Nanobody swaps against a cytochrome c5 family protein

Target, a cytochrome c5 family protein from Oceanospirillales: MIKKLSTGLLLVIACSANATDDYSKELYDIYCTACHAVAASGAPQAFTSEWDDRLDKGITTLVNNAINGIGNMPPMGTCAECSAEDLEDIIRYMAQEQ

Starting nanobody: EVQLVESGGGVVQPGRSLRLSCAASGFTFSDSVLHWVRQAPGKGLEWIGNIWPDGNAYYNPSLKSLVTISRDDSTNTLYLQMNSLRAEDTAIYYCARFIASSRSKRKITKSWGKGTLVTVSS

Predicted starting complex, target first:
């Protein structure tokens, strides 16, 4: 008797991993690109080395700045429903090397 | 059923102003964050701004001087005021509602209107 369990497990694992990466990218695309993908904004640009020195301040500091707003960055990056974990994931996504 | 219906688009001359409306139904409007987004011909989607339940609006910095977002919770209506229109403002304008679920689903539910076309031309 061949178990069907392996097929279901594969689907669950693949969906969960992809959903997490896709979710952070979607939040970035909706809320962040107007500033973090427009060089004239003065914001640290996504996928550039501008994040290296910022990451040295510590991820908790970056997340708190995003929550409260800093300079011209509005509170929560305008994402009222984002959690602190969502904001951390977006910051790490933007800080990736290209 | 969530519905978002934009209106007020049309052909306008450069330098003029235009106010777009978005009539909403099927959800609690007063508790929702609502967005304006546009798509110019041959371009990707461009976020214009949003307005929070508390009435604060946040804008794309490139457009902030040209647009104002407001809401009327008594009529479930979202507004976009656009001033000093230019040819590059020619686009389909959408209102939208995004619900981010960071819990077990980690999914964004997106509701869009059909859009209203604004053409800025002499």
């Amino acid at each position: 008797m061949i178990k069907k369990l392996s097929t279901g497990l594969l689907l669950v694992i693949a969906c969960s991993a992809n959903a997490t990466d896709d979710y952070s990218k979607e939040l970035y695309d909706i809320y962040c690109t107007a500033c973090h993908a427009v060089a004239a904004s003065g914001a640290p640009q996504a996928f550039t080395s501008e994040w290296d020195d910022r990451l040295d301040k510590g991820i908790t500091t970056l997340v708190n700045n995003a929550i409260n707003g800093i300079g011209n960055m509005p509170p929560m990056g305008t994402c009222a429903e984002c959690s602190a974990e969502d904001l951390e994931d977006i910051i790490r996504y933007m800080a990736q090397e290209q | 059923e969530v519905q978002l219906v934009e209106s007020g688009g049309g052909v306008v001359q450069p330098g003029r102003s235009l106010r777009l409306s978005c009539a909403a139904s099927g959800f609690t409007f007063s508790d929702s964050v609502l967005h304006w987004v546009r798509q110019a011909p041959g371009k990707g989607l461009e976020w214009i701004g949003n307005i929070w339940p508390d009435g604060n609006a946040y804008y794309n910095p490139s457009l902030k001087s040209l647009v104002t977002i407001s809401r009327d919770d008594s009529t479930n209506t979202l507004y976009l005021q656009m001033n000093s229109l230019r040819a590059e403002d020619t686009a389909i304008y959408y209102c939208a509602r995004f619900i981010a679920s960071s819990r077990s689903k980690r999914k964004i539910t997106k509701s869009w209107g059909k859009g209203t076309l604004v053409t800025v031309s002499s």

The site combines target helices bearing Y23, E26, L27, I30, Y31 and D89 with loops around A34 and from P74 to E81. The binder's CDR3 lies against the helices, its CDR2 meets the loop around target T78, and its framework covers target A34 and C35.

All structures and reported effects come from computed predictions, not measurements. Numbering is sequential along each chain, not by an antibody scheme. Each step makes swaps in the template, the best binder so far. Residues belong to the binder unless marked as the target's.

1. Q: Would passing over V33S mean missing a better binder? A: Yes, it is predicted to bind better, and it enters the template. In CDR1, valine only grazes target A80 and E81, whereas serine hydrogen-bonds to that glutamate. W52 also gains contact with target P75. A small hydroxyl seems well suited to this acidic neighbour.

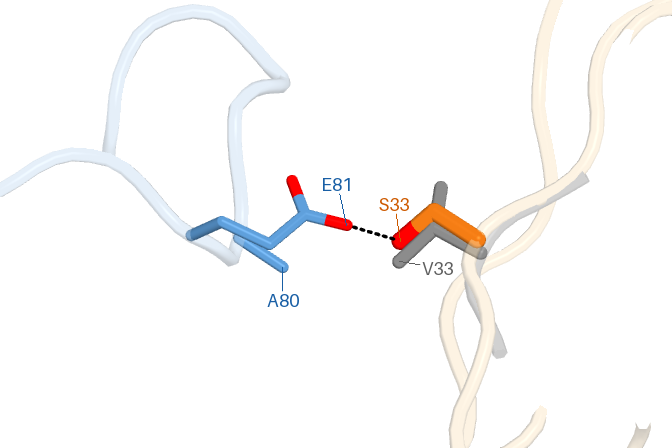
V33S beside target A80 and E81, with the old side chain gray, the new one orange and target residues blue. In every panel, a dashed line is a polar contact in that particular model; the text goes by what most predictions agree on, which may be fewer bonds.

2. Q: Are F98V, S101M and R106V together a gain or a loss? A: Seemingly a large loss, with no reliable complex predicted. In the template's CDR3, F98 rests against target I30, S101 makes a backbone hydrogen bond to target Y23, and R106 forms salt bridges with target D21 and D89. Lost aromatic surface and charge could both matter.

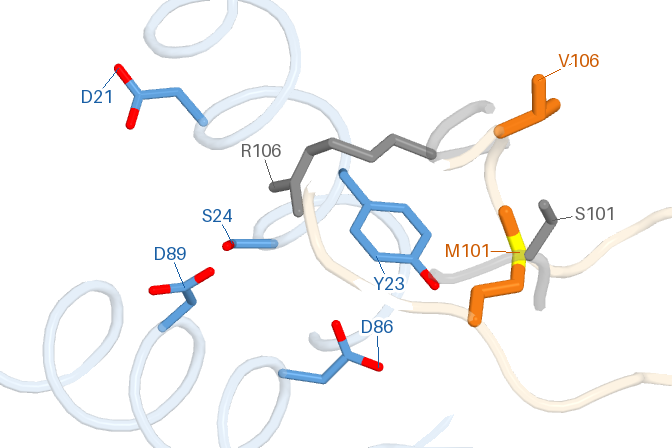
R106V and S101M near target D21, Y23 and D89.

3. Q: How does N50K change affinity? A: It is predicted to lower it sharply. N50 in CDR2 hydrogen-bonds to the backbone of target T78, and the lysine variant cannot be placed with confidence. A long, charged chain probably fits poorly where a short amide meets the loop.

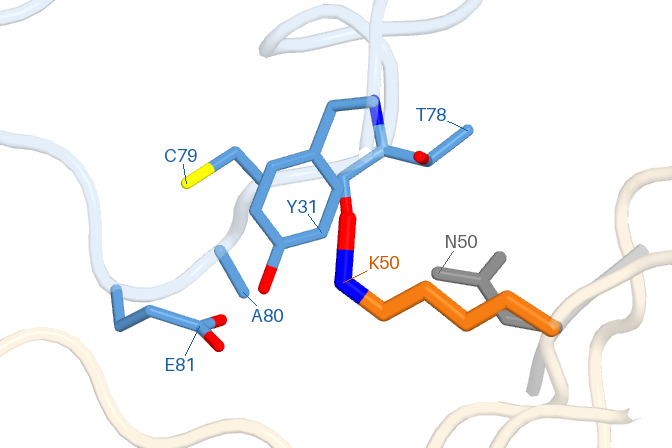
N50K with target Y31 and T78 to E81.

4. Q: Is Y58V affinity-enhancing, reducing or neutral? A: Strongly reducing, by prediction. The tyrosine in CDR2 lies against target P74, P75 and T78, and with valine no dependable binding arrangement emerges. Aromatic rings stack well on prolines, and valine is probably too short to cover them.

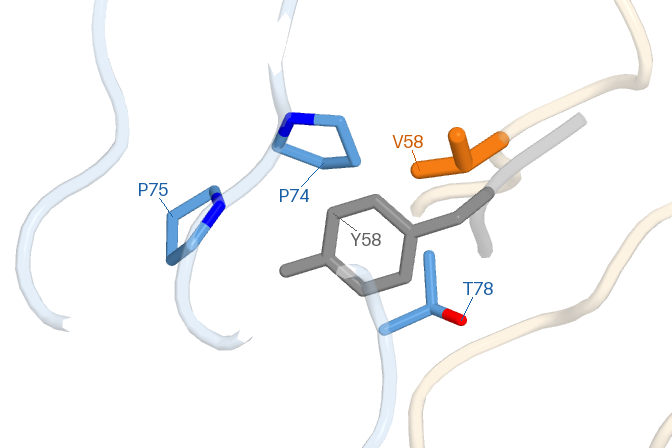
Y58V with target P74, P75 and T78.

5. Q: True or false: Y58I changes binding very little. A: False; predicted binding deteriorates greatly, and placement is again uncertain. Isoleucine is larger than valine but still fails to replace the ring against target P74 and P75, suggesting that hydrophobicity alone is insufficient.

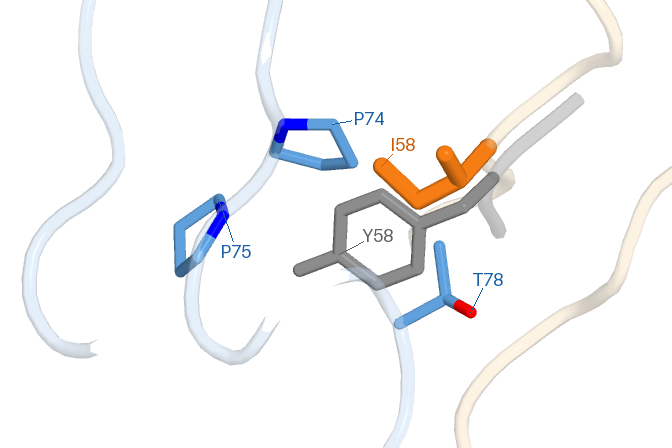
Y58I with target P74, P75 and T78.

6. Q: Would dropping S33Y with N50Y mean missing a better binder? A: No, modelled binding declines steeply. Y33 touches target A80 but lacks serine's bond to target E81. Y50 hydrogen-bonds to the target backbone at P75 instead of T78. Although F98 and K110 gain contacts, W52 loses its hold on target T78 and A80. The two bulky rings may crowd it away.

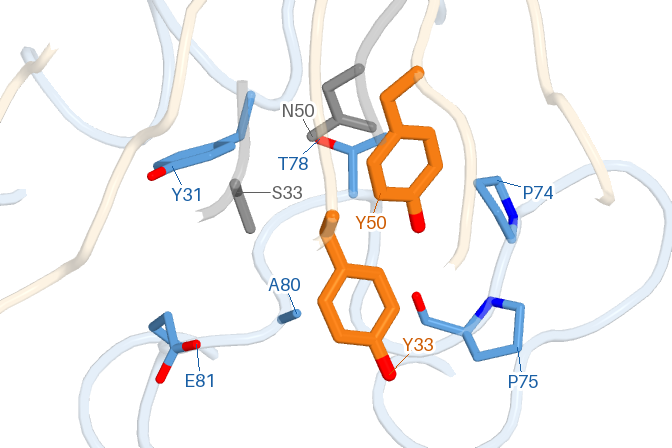
N50Y and S33Y with target P75, T78, A80 and E81.

7. Q: Is S101N with K107T a gain or a loss? A: A predicted gain, and both join the template. In CDR3, position 101 gives up its backbone hydrogen bond to target Y23 for a glancing contact, while position 107 only brushes that tyrosine before and after. These contacts do not explain the improvement.

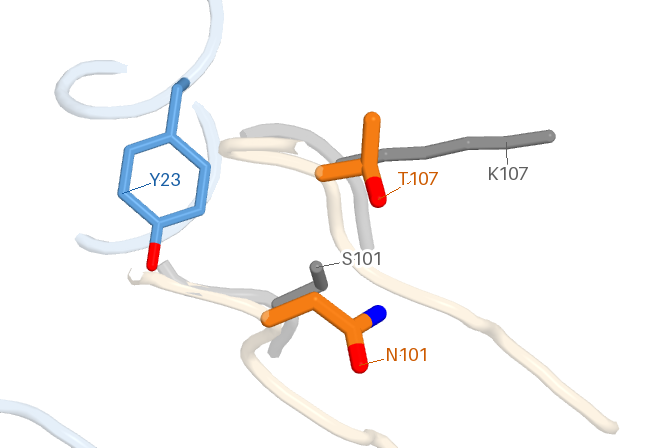
S101N and K107T beside target Y23.

8. Q: How do P53A, A100P and K110S change affinity? A: They are expected to raise it, and all three are carried forward. In CDR3, P100 settles against target L27 and E81, which alanine hardly reached, while S110 gives up lysine's salt bridge to target E26. S33 adds a backbone hydrogen bond to target E81, and position 53 in CDR2 has no lasting contact. Proline's rigid ring may improve the fit, but its effect is not isolated.

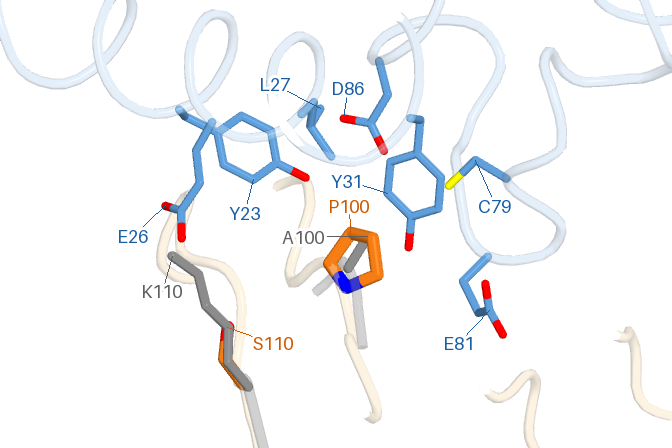
A100P and K110S with target E26, L27 and E81.

9. Q: Is R106I affinity-enhancing, reducing or neutral? A: Reducing, as computed, so arginine stays. In this template R106 leans on target Y23, which isoleucine only skims. N101 and K105 pick up contacts with that tyrosine, and K105 pairs with target D89, apparently without compensating. Arginine's reach and charge may suit this acidic edge better.

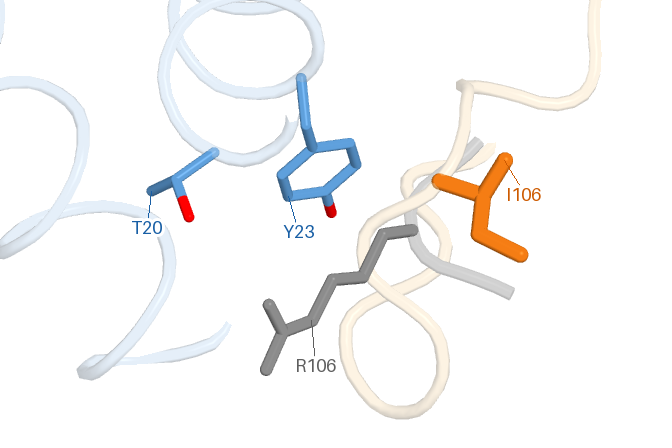
R106I near target T20 and Y23.

10. Q: True or false: N101P, T107E and I108L together change binding very little. A: False; modelled binding is far worse. I108 in CDR3 spans target Y23, E26, L27 and I30, while leucine keeps only the last. P101 makes firmer contact with target Y23, and position 107 still just brushes it. Lost helix coverage is a plausible cause, though any of the swaps could contribute.

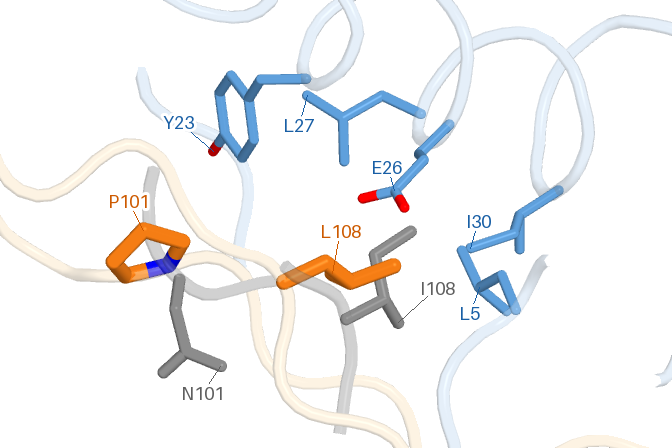
I108L and N101P with target Y23, E26, L27 and I30.

11. Q: Would skipping the combination Y58T, P100K and S102T mean missing a better binder? A: No, predicted binding falls heavily, with no trustworthy complex. The swaps remove the ring against target P74 and P75, replace the proline against target L27 and E81, and alter a residue bonded to target Y23. Given steps 4 and 5, losing Y58 might be enough.

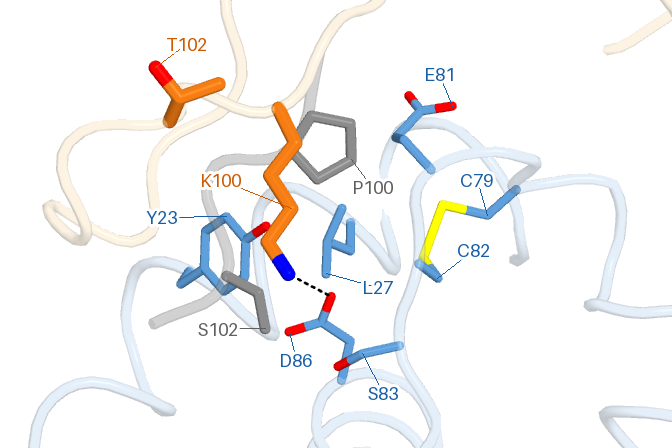
P100K and S102T with target Y23, L27 and E81.

12. Q: Are S32L, W52F and Y58R a gain or a loss? A: A large predicted loss, leaving the binder's position unresolved. S32 in CDR1 scarcely meets target E81, but W52 in CDR2 covers target P75, M76, T78 and A80 and hydrogen-bonds to that loop's backbone. Phenylalanine is smaller and lacks tryptophan's NH donor, although the loss of Y58 again clouds the cause.

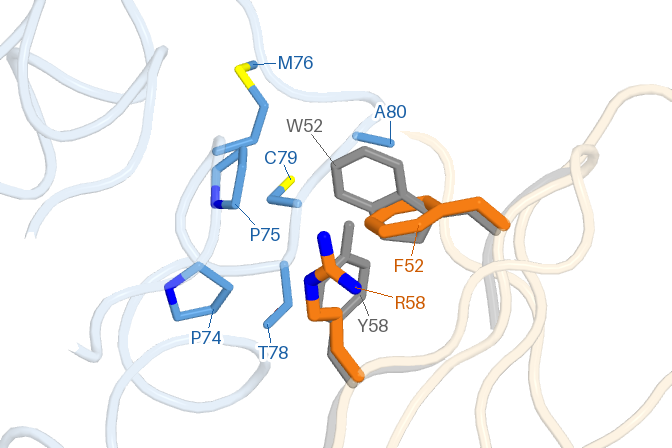
W52F and Y58R with target P74, P75, M76, T78 and A80.

13. Q: How do N101F, S102D and S110Q change affinity? A: They are predicted to lower it. Positions 101 and 102 both lose touch with target Y23, while Q110 hydrogen-bonds to target E26 and R103 gains a salt bridge to target D86. Releasing the tyrosine, or adding negative charge near an acidic surface, may outweigh those gains.

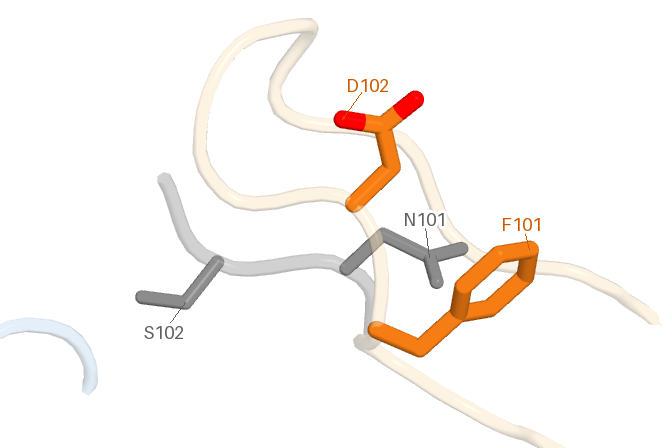
S102D and N101F, with the old binder laid onto the new pose and no target residue close enough to draw.

14. Q: Is D31S with S104K affinity-enhancing, reducing or neutral? A: About neutral in the prediction, so the template stands. Neither position 31 in CDR1 nor 104 in CDR3 holds a steady contact before or after, which may be why the charge changes matter little.

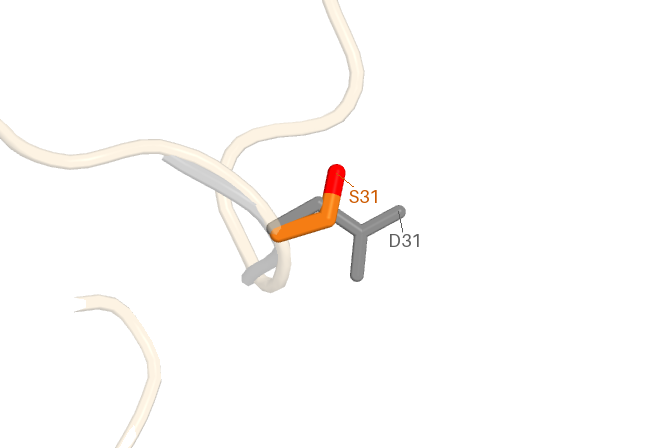
D31S, with no target residue close enough to draw.

15. Q: True or false: S33K, S102G and R103W together change binding very little. A: False; computed binding deteriorates severely, and no convincing complex forms. In the template, S33 hydrogen-bonds to target E81, S102 has a backbone bond to target Y23, and R103 forms a salt bridge with target E85. Lysine may be too long at 33 despite its complementary charge, but the three effects cannot be separated.

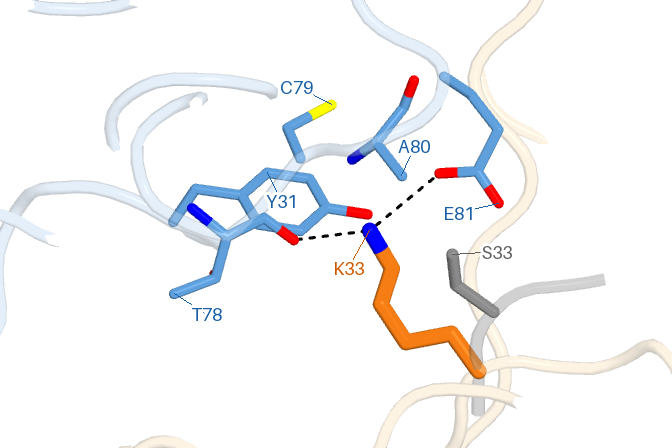
S33K with target Y31 and T78 to E81.

16. Q: Would leaving out I99V with S104K mean missing a better binder? A: No, it is expected to bind about the same, and neither swap is kept at this step. Both CDR3 positions lack persistent target contact with either side chain.

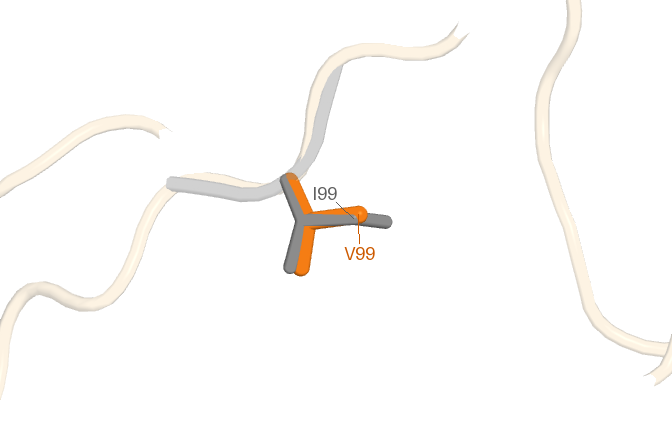
I99V, with no target residue near enough to show.

17. Q: Are I99V, S102W and T109H a gain or a loss? A: A predicted gain, and all three enter the template. None of the new CDR3 residues touches the target steadily, and position 102 loses its backbone bond to target Y23. However, N101 now hydrogen-bonds to target Y23 and D86, so the loop may have rearranged. Step 13 also lost the bond from 102, but had no asparagine at 101 to take over.

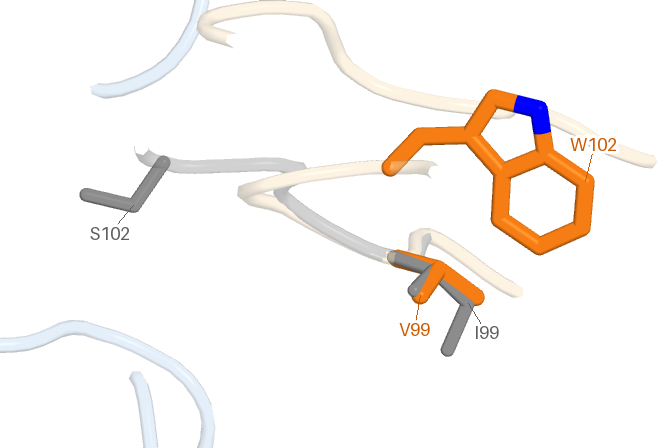
S102W and I99V, with the old binder laid onto the new pose and no target residue near enough to show.

The best design comes from step 17 and carries V33S, P53A, I99V, A100P, S101N, S102W, K107T, T109H and K110S. It is predicted to bind far better than the start, with a confidently modelled interface.

Final nanobody: EVQLVESGGGVVQPGRSLRLSCAASGFTFSDSSLHWVRQAPGKGLEWIGNIWADGNAYYNPSLKSLVTISRDDSTNTLYLQMNSLRAEDTAIYYCARFVPNWRSKRTIHSSWGKGTLVTVSS

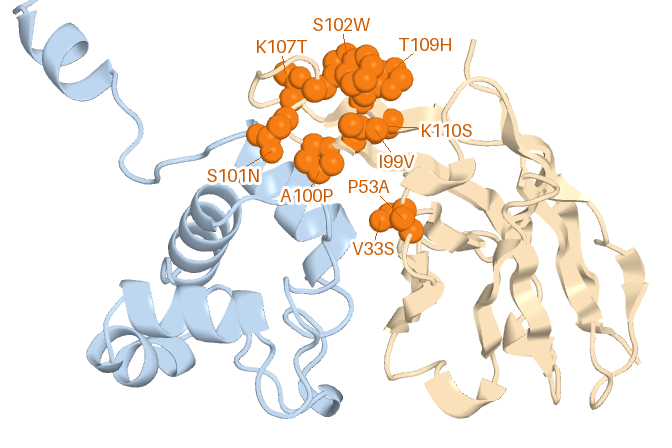
The whole final complex, with the target pale blue, the binder pale orange and side chains that differ from the start as orange spheres.

Against the target loop from P74 to E81, the predictions favor a small hydrogen-bonding residue at 33, a short amide at 50, and the aromatic rings of W52 and Y58. Single swaps support S33, N50 and Y58, while the case for W52 rests mainly on its contacts. Framework residues W47, N60 and P61 cover target A34 and C35 but remain untested.

Along the target helices, the predictions favor nonpolar contact from F98, P100 and I108, and an amide at 101 reaching target Y23 and D86, though these positions were changed only in combinations. They also favor a long, positive R106 beside target D21, Y23 and D89. The salt bridge to target E26 appears dispensable. The changes to avoid, by these predictions, are long or bulky side chains at 33 and 50, loss of the ring at 58, short hydrophobic residues at 106, and CDR3 combinations that uncover the target helix from Y23 to I30.